# Fitting a nanobody to an Oleiphilus Rieske domain

A methionine sits on one loop of our target, a Rieske domain-containing protein from an unclassified Oleiphilus, and the starting nanobody gathers aromatic side chains around it. The rest of the site mixes greasy loop residues with glutamates and short strands.

Target: MSHYHHVCSLEDLKKAQTLGYEIEDHEGFLVMNNTNVLAYRNSCPHIGMNLEFSENTFLEPDGRYIQCAMHGALFEIDTGLCIHGPCLNQYLEPVQVKVEDDQVLVSI

Starting nanobody: QVQLQESGGGLVQAGGSLRLSCTTSGRTDSIRYMSWFRQAPGEEREFVGAIRWRGGRTDYADSVKGRFTISRDNAKNTFYLQMNSLKTEDTAVYYCAARLRGIPRGGESNFYWGQGTQVTVSS

That methionine is the target's Met70. Numbering runs sequentially along each chain, not by an antibody scheme. Every structure and effect here comes from a computer prediction, not a measurement. Each trial mutates the parent, meaning the best design so far, and only an improvement replaces it.

1. Would Y33V+R52G+R57I make a stronger or a weaker candidate? The parent's Tyr33 rests on target Met49 and Met70, its Arg52 hydrogen-bonds to the backbone of target Gly48, and its Arg57 grazes target Ile47. Weaker, the prediction says. No reliable pose emerges, though shrinking two large contact residues plausibly leaves the target's loops uncovered.

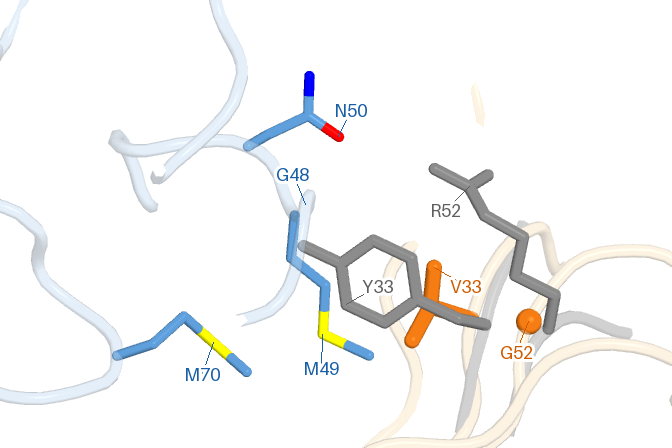
Y33V and R52G are laid onto the parent's pose near target Gly48, Met49 and Met70, with old side chains gray, new ones orange and target residues blue. Here and below, any dashes link polar atoms that lie close in one sampled model; the description keeps to bonds found in a majority of the models.

2. What would you expect from Y33I+R99S? Binder Tyr33 covers the methionines, while Arg99, in the CDR3 loop, lies against target Asn50 and holds target Glu52 by a salt bridge and a hydrogen bond to its backbone. Expect weaker binding. The variant cannot be placed with confidence; the lost ring, the lost charge or both may be responsible.

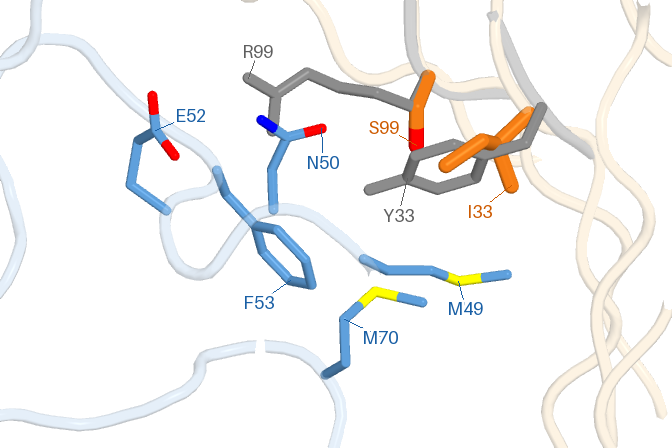
Y33I and R99S are laid onto the parent's pose near target Met49, Asn50, Glu52 and Met70.

3. Would R99Q+P104Y+F111I be preferred over the parent? Binder Arg99 pairs with target Glu52, Pro104 leans on target Ser54 and Glu55, and Phe111 meets target Phe53 and Met70. No, the parent is predicted to bind better. With the new pose uncertain, contacts cannot tell us which mutation hurts.

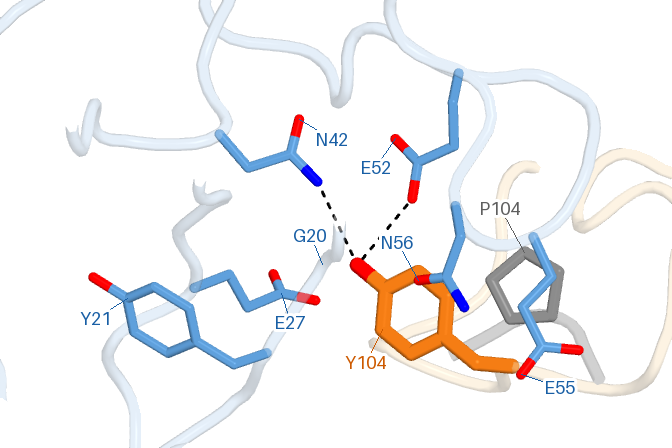
P104Y is shown with target Gly20, Tyr21, Glu55 and Asn56.

4. What happens if we go with P104R+G106V+E108G? These CDR3 residues all sit by target Glu55: Pro104 presses against it, Gly106 offers a backbone hydrogen bond, and Glu108 just brushes it. Predicted binding improves greatly, and this becomes the parent. The pose shifts: Arg104 bonds to the backbone of target His6, Val106 settles on target Val7 and Leu19, and the Gly108 backbone bonds to Glu55. Binder Tyr33 also gains a hydrogen bond to target Asn50, though some earlier contacts go. A new hydrophobic anchor and one less acid beside Glu55 may both help, but the credit cannot be divided.

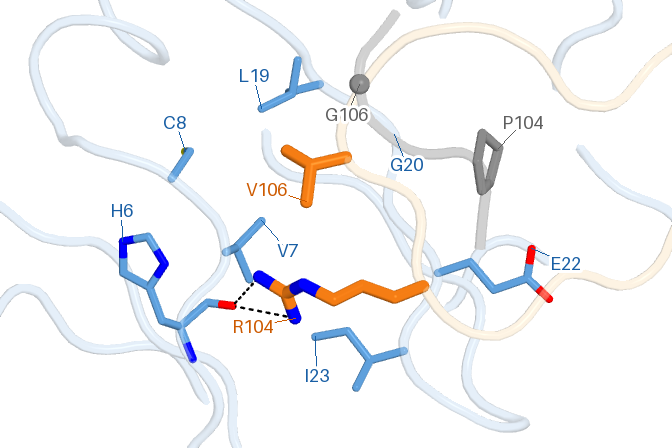
P104R and G106V are shown near target His6, Val7 and Leu19, with the earlier binder laid onto the variant's pose.

5. Does R99H undermine what the parent does well? Binder Arg99 now forms salt bridges with target Glu27 and Glu52 and lies against target Asn50. Yes, predicted binding falls. Histidine hydrogen-bonds to Asn50 but makes neither salt bridge, and CDR3 contacts with target Glu22 and Glu24 also go. This acidic spot appears to need arginine's reach and dependable charge.

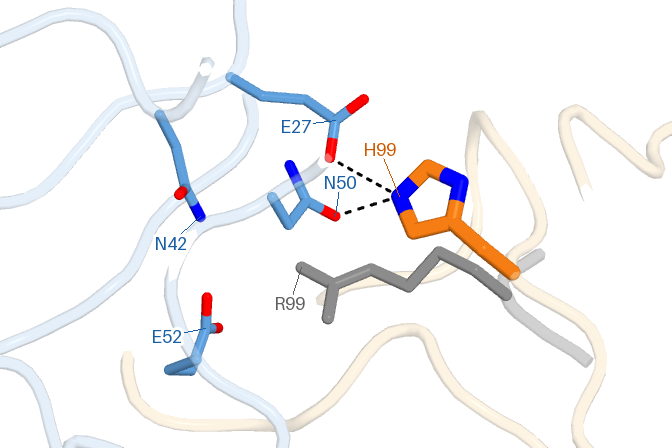
R99H is shown with target Glu27, Asn50 and Glu52.

6. Is Y33L+I103D+S109N a stronger or a weaker candidate? Binder Tyr33 covers target Met49 and hydrogen-bonds to target Asn50, Ile103 pairs backbones with target Glu24, and Ser109 touches target Glu55. Much weaker, by prediction. Asp103 and Asn109 keep their predecessors' contacts, but Leu33 hardly reaches the methionines and loses the Asn50 bonds. That makes it a suspect, as is the new acid beside Glu24.

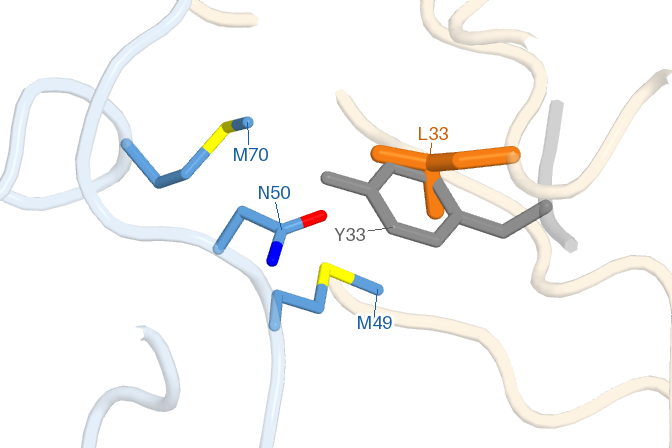
Y33L is shown with target Met49, Asn50 and Met70.

7. What should we expect of R57H+G102A+G107A? Binder Arg57 rests on target Ile47, while the backbones of Gly102 and Gly107 bond to target Glu22 and Gly20, respectively. Expect far weaker binding. Ala102 keeps its bond, but His57 finds no lasting partner, Ala107 loses Gly20, and CDR3 lets go of target His6 and Glu24. Perhaps position 107 needs the close approach or backbone angles that glycine allows.

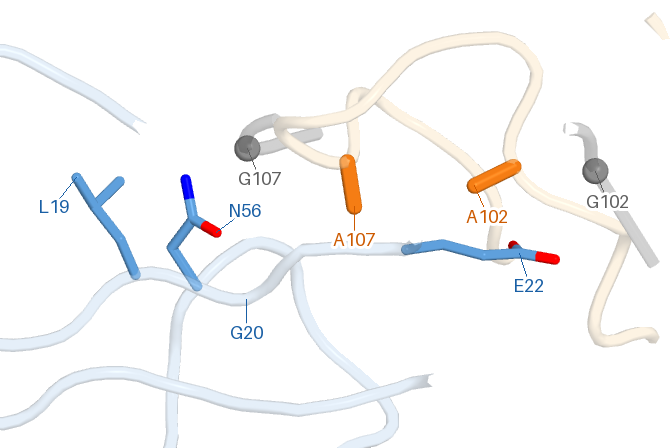
G107A and G102A are shown with target Leu19, Gly20 and Glu22.

8. Would G107R+G108N+F111W beat the parent? The binder's two glycines make backbone bonds to target Gly20 and Glu55, and its Phe111 sits against target Phe53. No, the parent is predicted to bind far better. Trp111 adds contacts with target Glu52 and Met70, yet both glycine bonds vanish. Side chains on this stretch probably keep the loop from seating.

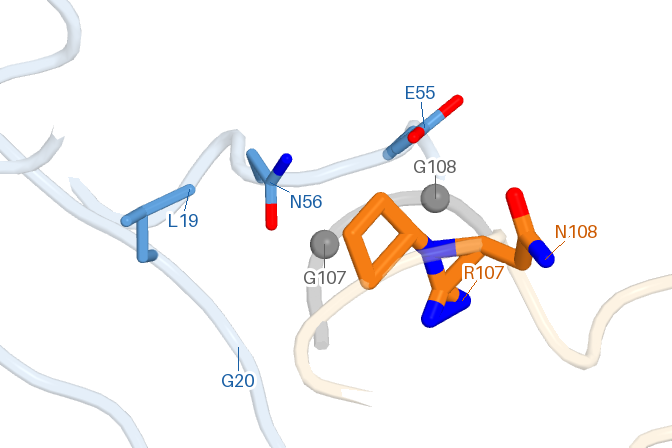
G107R and G108N are shown with target Gly20, Glu55 and Asn56.

9. What happens with Y33F+L100D+V106I? Binder Tyr33 engages target Met49 and Asn50, Leu100 skims target Glu22, and Val106 fits against target Val7 and Leu19. Predicted binding gets much weaker, with no trustworthy pose to explain it. The missing hydroxyl, an acid near Glu22 and extra bulk at 106 are all possible causes.

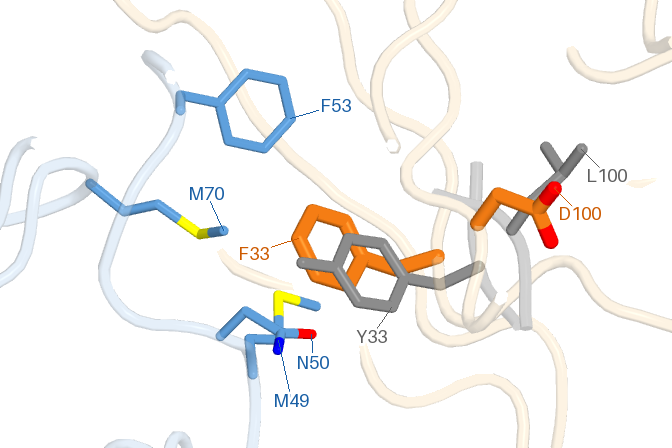
Y33F and L100D are shown with target Met49, Asn50, Phe53 and Met70.

10. Does D59Y+L100Q undermine the parent? Its Asp59 touches target Ile47 and hydrogen-bonds to target His71, while Leu100 hardly meets target Glu22. No, it keeps pace in the prediction, so the parent stays. Tyr59 retains Ile47 without the His71 bond, and Gln100 remains peripheral. That bond seems dispensable here.

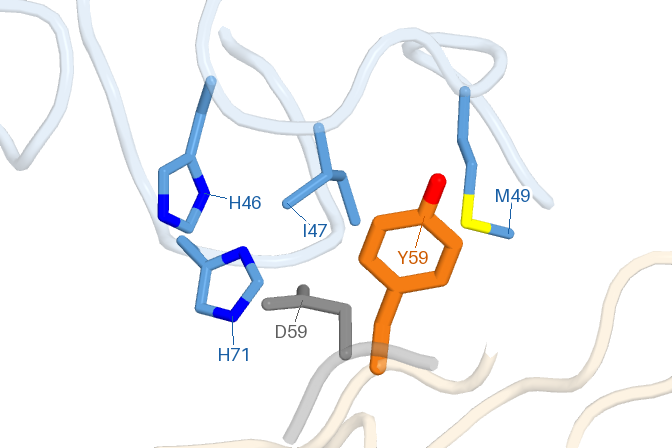
D59Y is shown with target His46, Ile47 and His71.

11. Would R32K+F111Y be stronger or weaker? Binder Arg32 forms salt bridges with target Glu22 and Glu27, and Phe111 lies on target Phe53. Stronger, the prediction suggests, and both mutations carry forward. Lys32 keeps only the Glu27 bridge, Tyr111 stays on Phe53, and the binder's framework Arg45 joins it there. These contacts do not clearly explain the gain or assign it to either mutation.

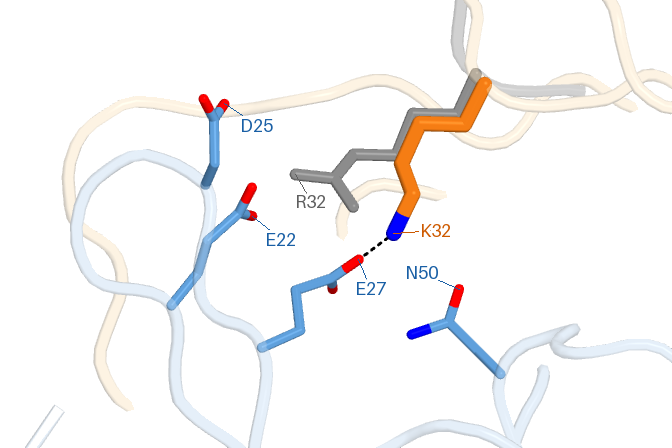
R32K is shown with target Glu22, Glu27 and Asn50.

12. What would you expect from K32R+I103R+R104D? Binder Lys32 pairs with target Glu27, while Ile103 and Arg104 bond to the target backbone at Glu24 and His6, respectively. Expect weaker binding. Arg32 regains Glu22, but Arg103 loses the backbone pairing, and Asp104 trades His6 for target Ile23 and Glu24. A rearranged CDR3 may cost more than an extra salt bridge can repay.

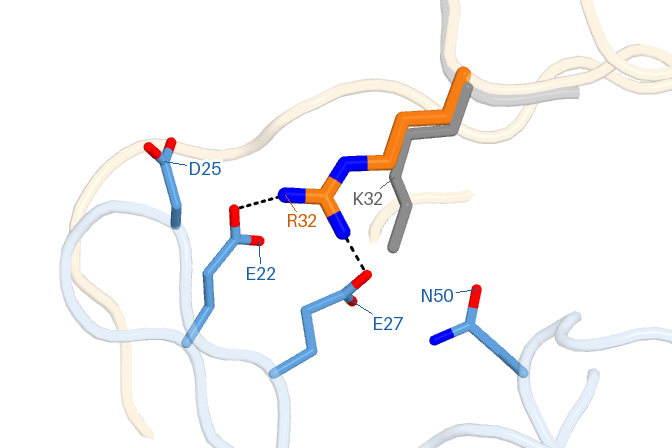
K32R is shown with target Glu22, Glu27 and Asn50.

13. Would Y33M+I103N be preferred? The parent's Tyr33 holds target Met49 and Asn50, and its Ile103 pairs backbones with target Glu24. No, the prediction strongly favors the parent. Asn103 preserves the pairing and Met33 still touches Met49, but tyrosine's bonds to Asn50 are gone, as is the bond from binder Gly108 to target Glu55. Hydrophobic contact alone may be insufficient at 33.

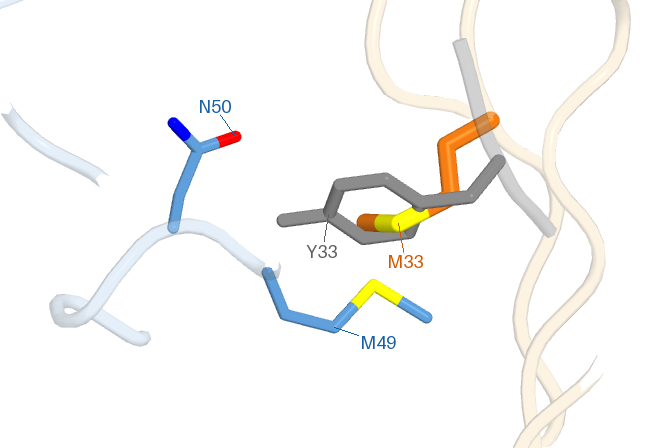
Y33M is shown with target Met49 and Asn50.

14. What happens if we choose R52F? Binder Arg52 hydrogen-bonds to the backbone of target Gly48. Predicted binding improves, giving a new parent. Phe52 gives up that bond and lies against target Ile47 and Met49. This lone mutation earns the credit, probably because a ring suits those greasy neighbors better than a charge does.

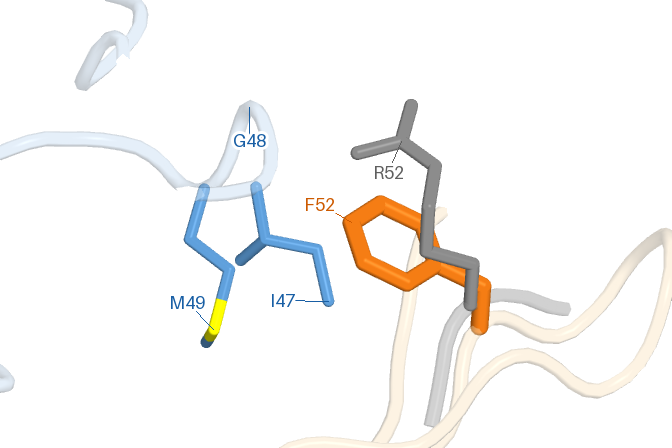
R52F is shown with target Ile47, Gly48 and Met49.

15. Does Y33F+I103H+G107Q undermine this parent? Its Tyr33 engages target Met49 and Asn50, while Ile103 and Gly107 pair backbones with target Glu24 and Gly20. Yes, predicted binding drops sharply. Phe33 keeps Met49 and His103 touches Glu24, but all three positions lose their hydrogen bonds, and binder Arg105 unpairs from target Glu22. CDR3 appears to peel away from the target strand.

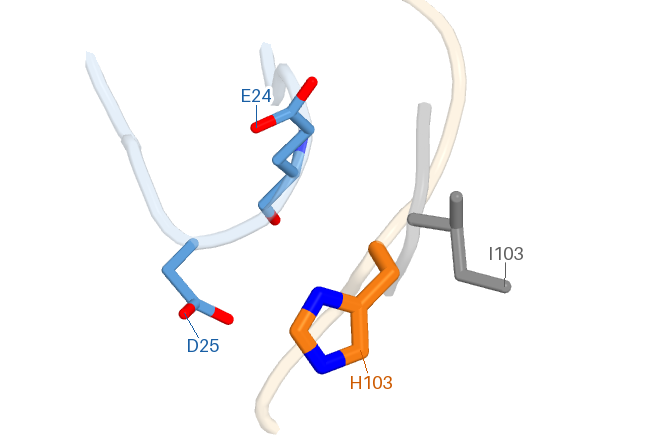
I103H is shown with target Glu24 and Asp25.

16. Is N110R a stronger or a weaker candidate? Binder Asn110 hydrogen-bonds to target Glu22. Neither; it is predicted to be equivalent, and the parent stays. Arg110 makes a salt bridge to the same glutamate, whose benefit may be offset by pulling water off the charges and restraining a longer side chain.

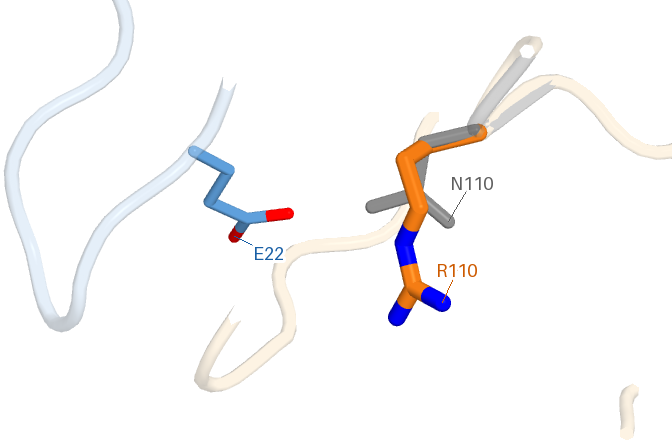
N110R is shown with target Glu22.

17. What would you expect from R105L? Binder Arg105 pairs backbones with target Glu22. Expect roughly unchanged binding, so the mutation is not kept. Leu105 makes the same bond, which likely explains the tolerance. Elsewhere, binder Ile103 loses its bond to target Glu24, while binder Gly107 gains one to target Asn56.

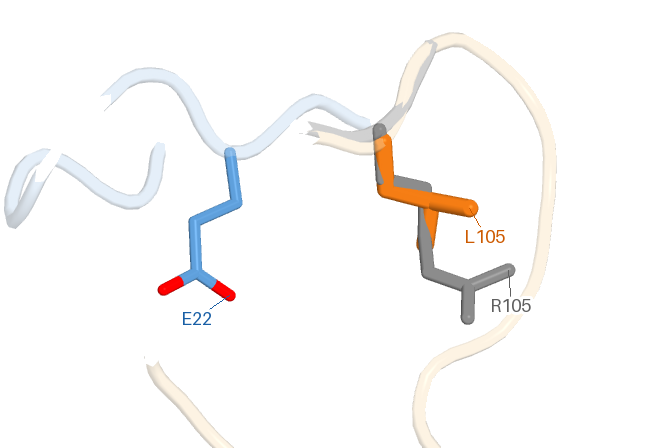
R105L is shown with target Glu22.

18. Would D59Y+R101H+V106M be preferred over the parent? Binder Asp59 contacts target Ile47 and His71, Arg101 grazes target Glu22, and Val106 nestles against target Val7 and Leu19. No, the parent is predicted to bind far better. Tyr59 swaps His71 for target His46, His101 stays marginal, and Met106 swaps Leu19 for target Cys8. Binder Phe37 and Phe52 lose packing too. Since D59Y is tolerated in trial 10, suspicion leans toward the other mutations, especially the longer side chain at 106, though the parent has changed since then.

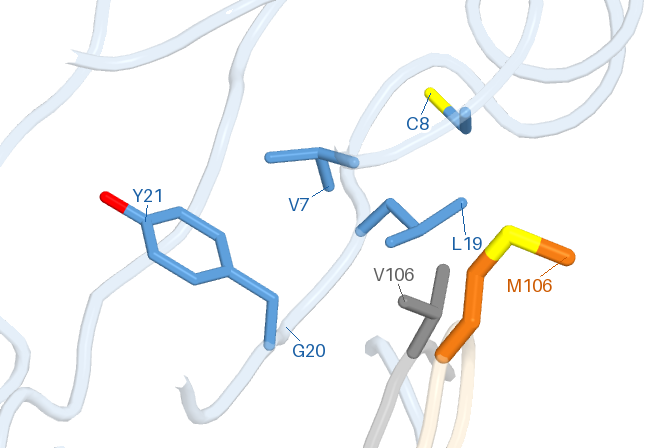
V106M is shown with target Val7, Cys8 and Leu19.

The best design is the one from trial 14, carrying R32K+R52F+P104R+G106V+E108G+F111Y. It is predicted to bind far better than the start, with a confidently modelled interface.

Final nanobody: QVQLQESGGGLVQAGGSLRLSCTTSGRTDSIKYMSWFRQAPGEEREFVGAIFWRGGRTDYADSVKGRFTISRDNAKNTFYLQMNSLKTEDTAVYYCAARLRGIRRVGGSNYYWGQGTQVTVSS

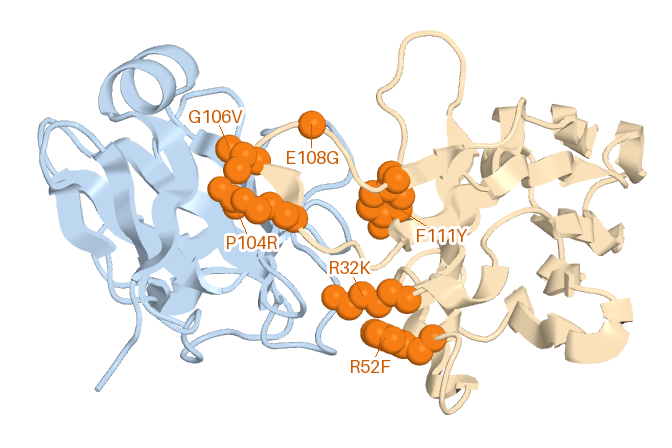
The final complex shows the target in pale blue and the binder in pale orange, with side chains that differ from the start as orange spheres.

So what does this target want? The predictions favor aromatic cover for its hydrophobic loops: binder Phe52 on target Ile47 and Met49, Phe37 and Phe47 around target Met70, and Tyr111 and Trp113 on target Phe53. Tyrosine looks best suited to binder position 33, where it offers a ring to target Met49 and a hydroxyl to target Asn50. Every variant replacing it fares worse, although none changes it alone.

For target Glu27 and Glu52, the predictions favor arginine at binder position 99, supported at Glu27 by a positive residue at 32. Positive charge is not rewarded everywhere, since adding it at 110 or removing it at 105 changes little.

Along the target's Gly20 to Glu24 stretch, they favor a CDR3 that pairs backbone to backbone, with Arg104 reaching target His6, a compact Val106 on target Val7 and Leu19, and glycines at 107 and 108. These preferences come from combined mutations and are best treated as a package. The predictions argue against adding side chains at those glycines, enlarging Val106, placing acids near the target's glutamates, or giving up binder Tyr33 or Arg99.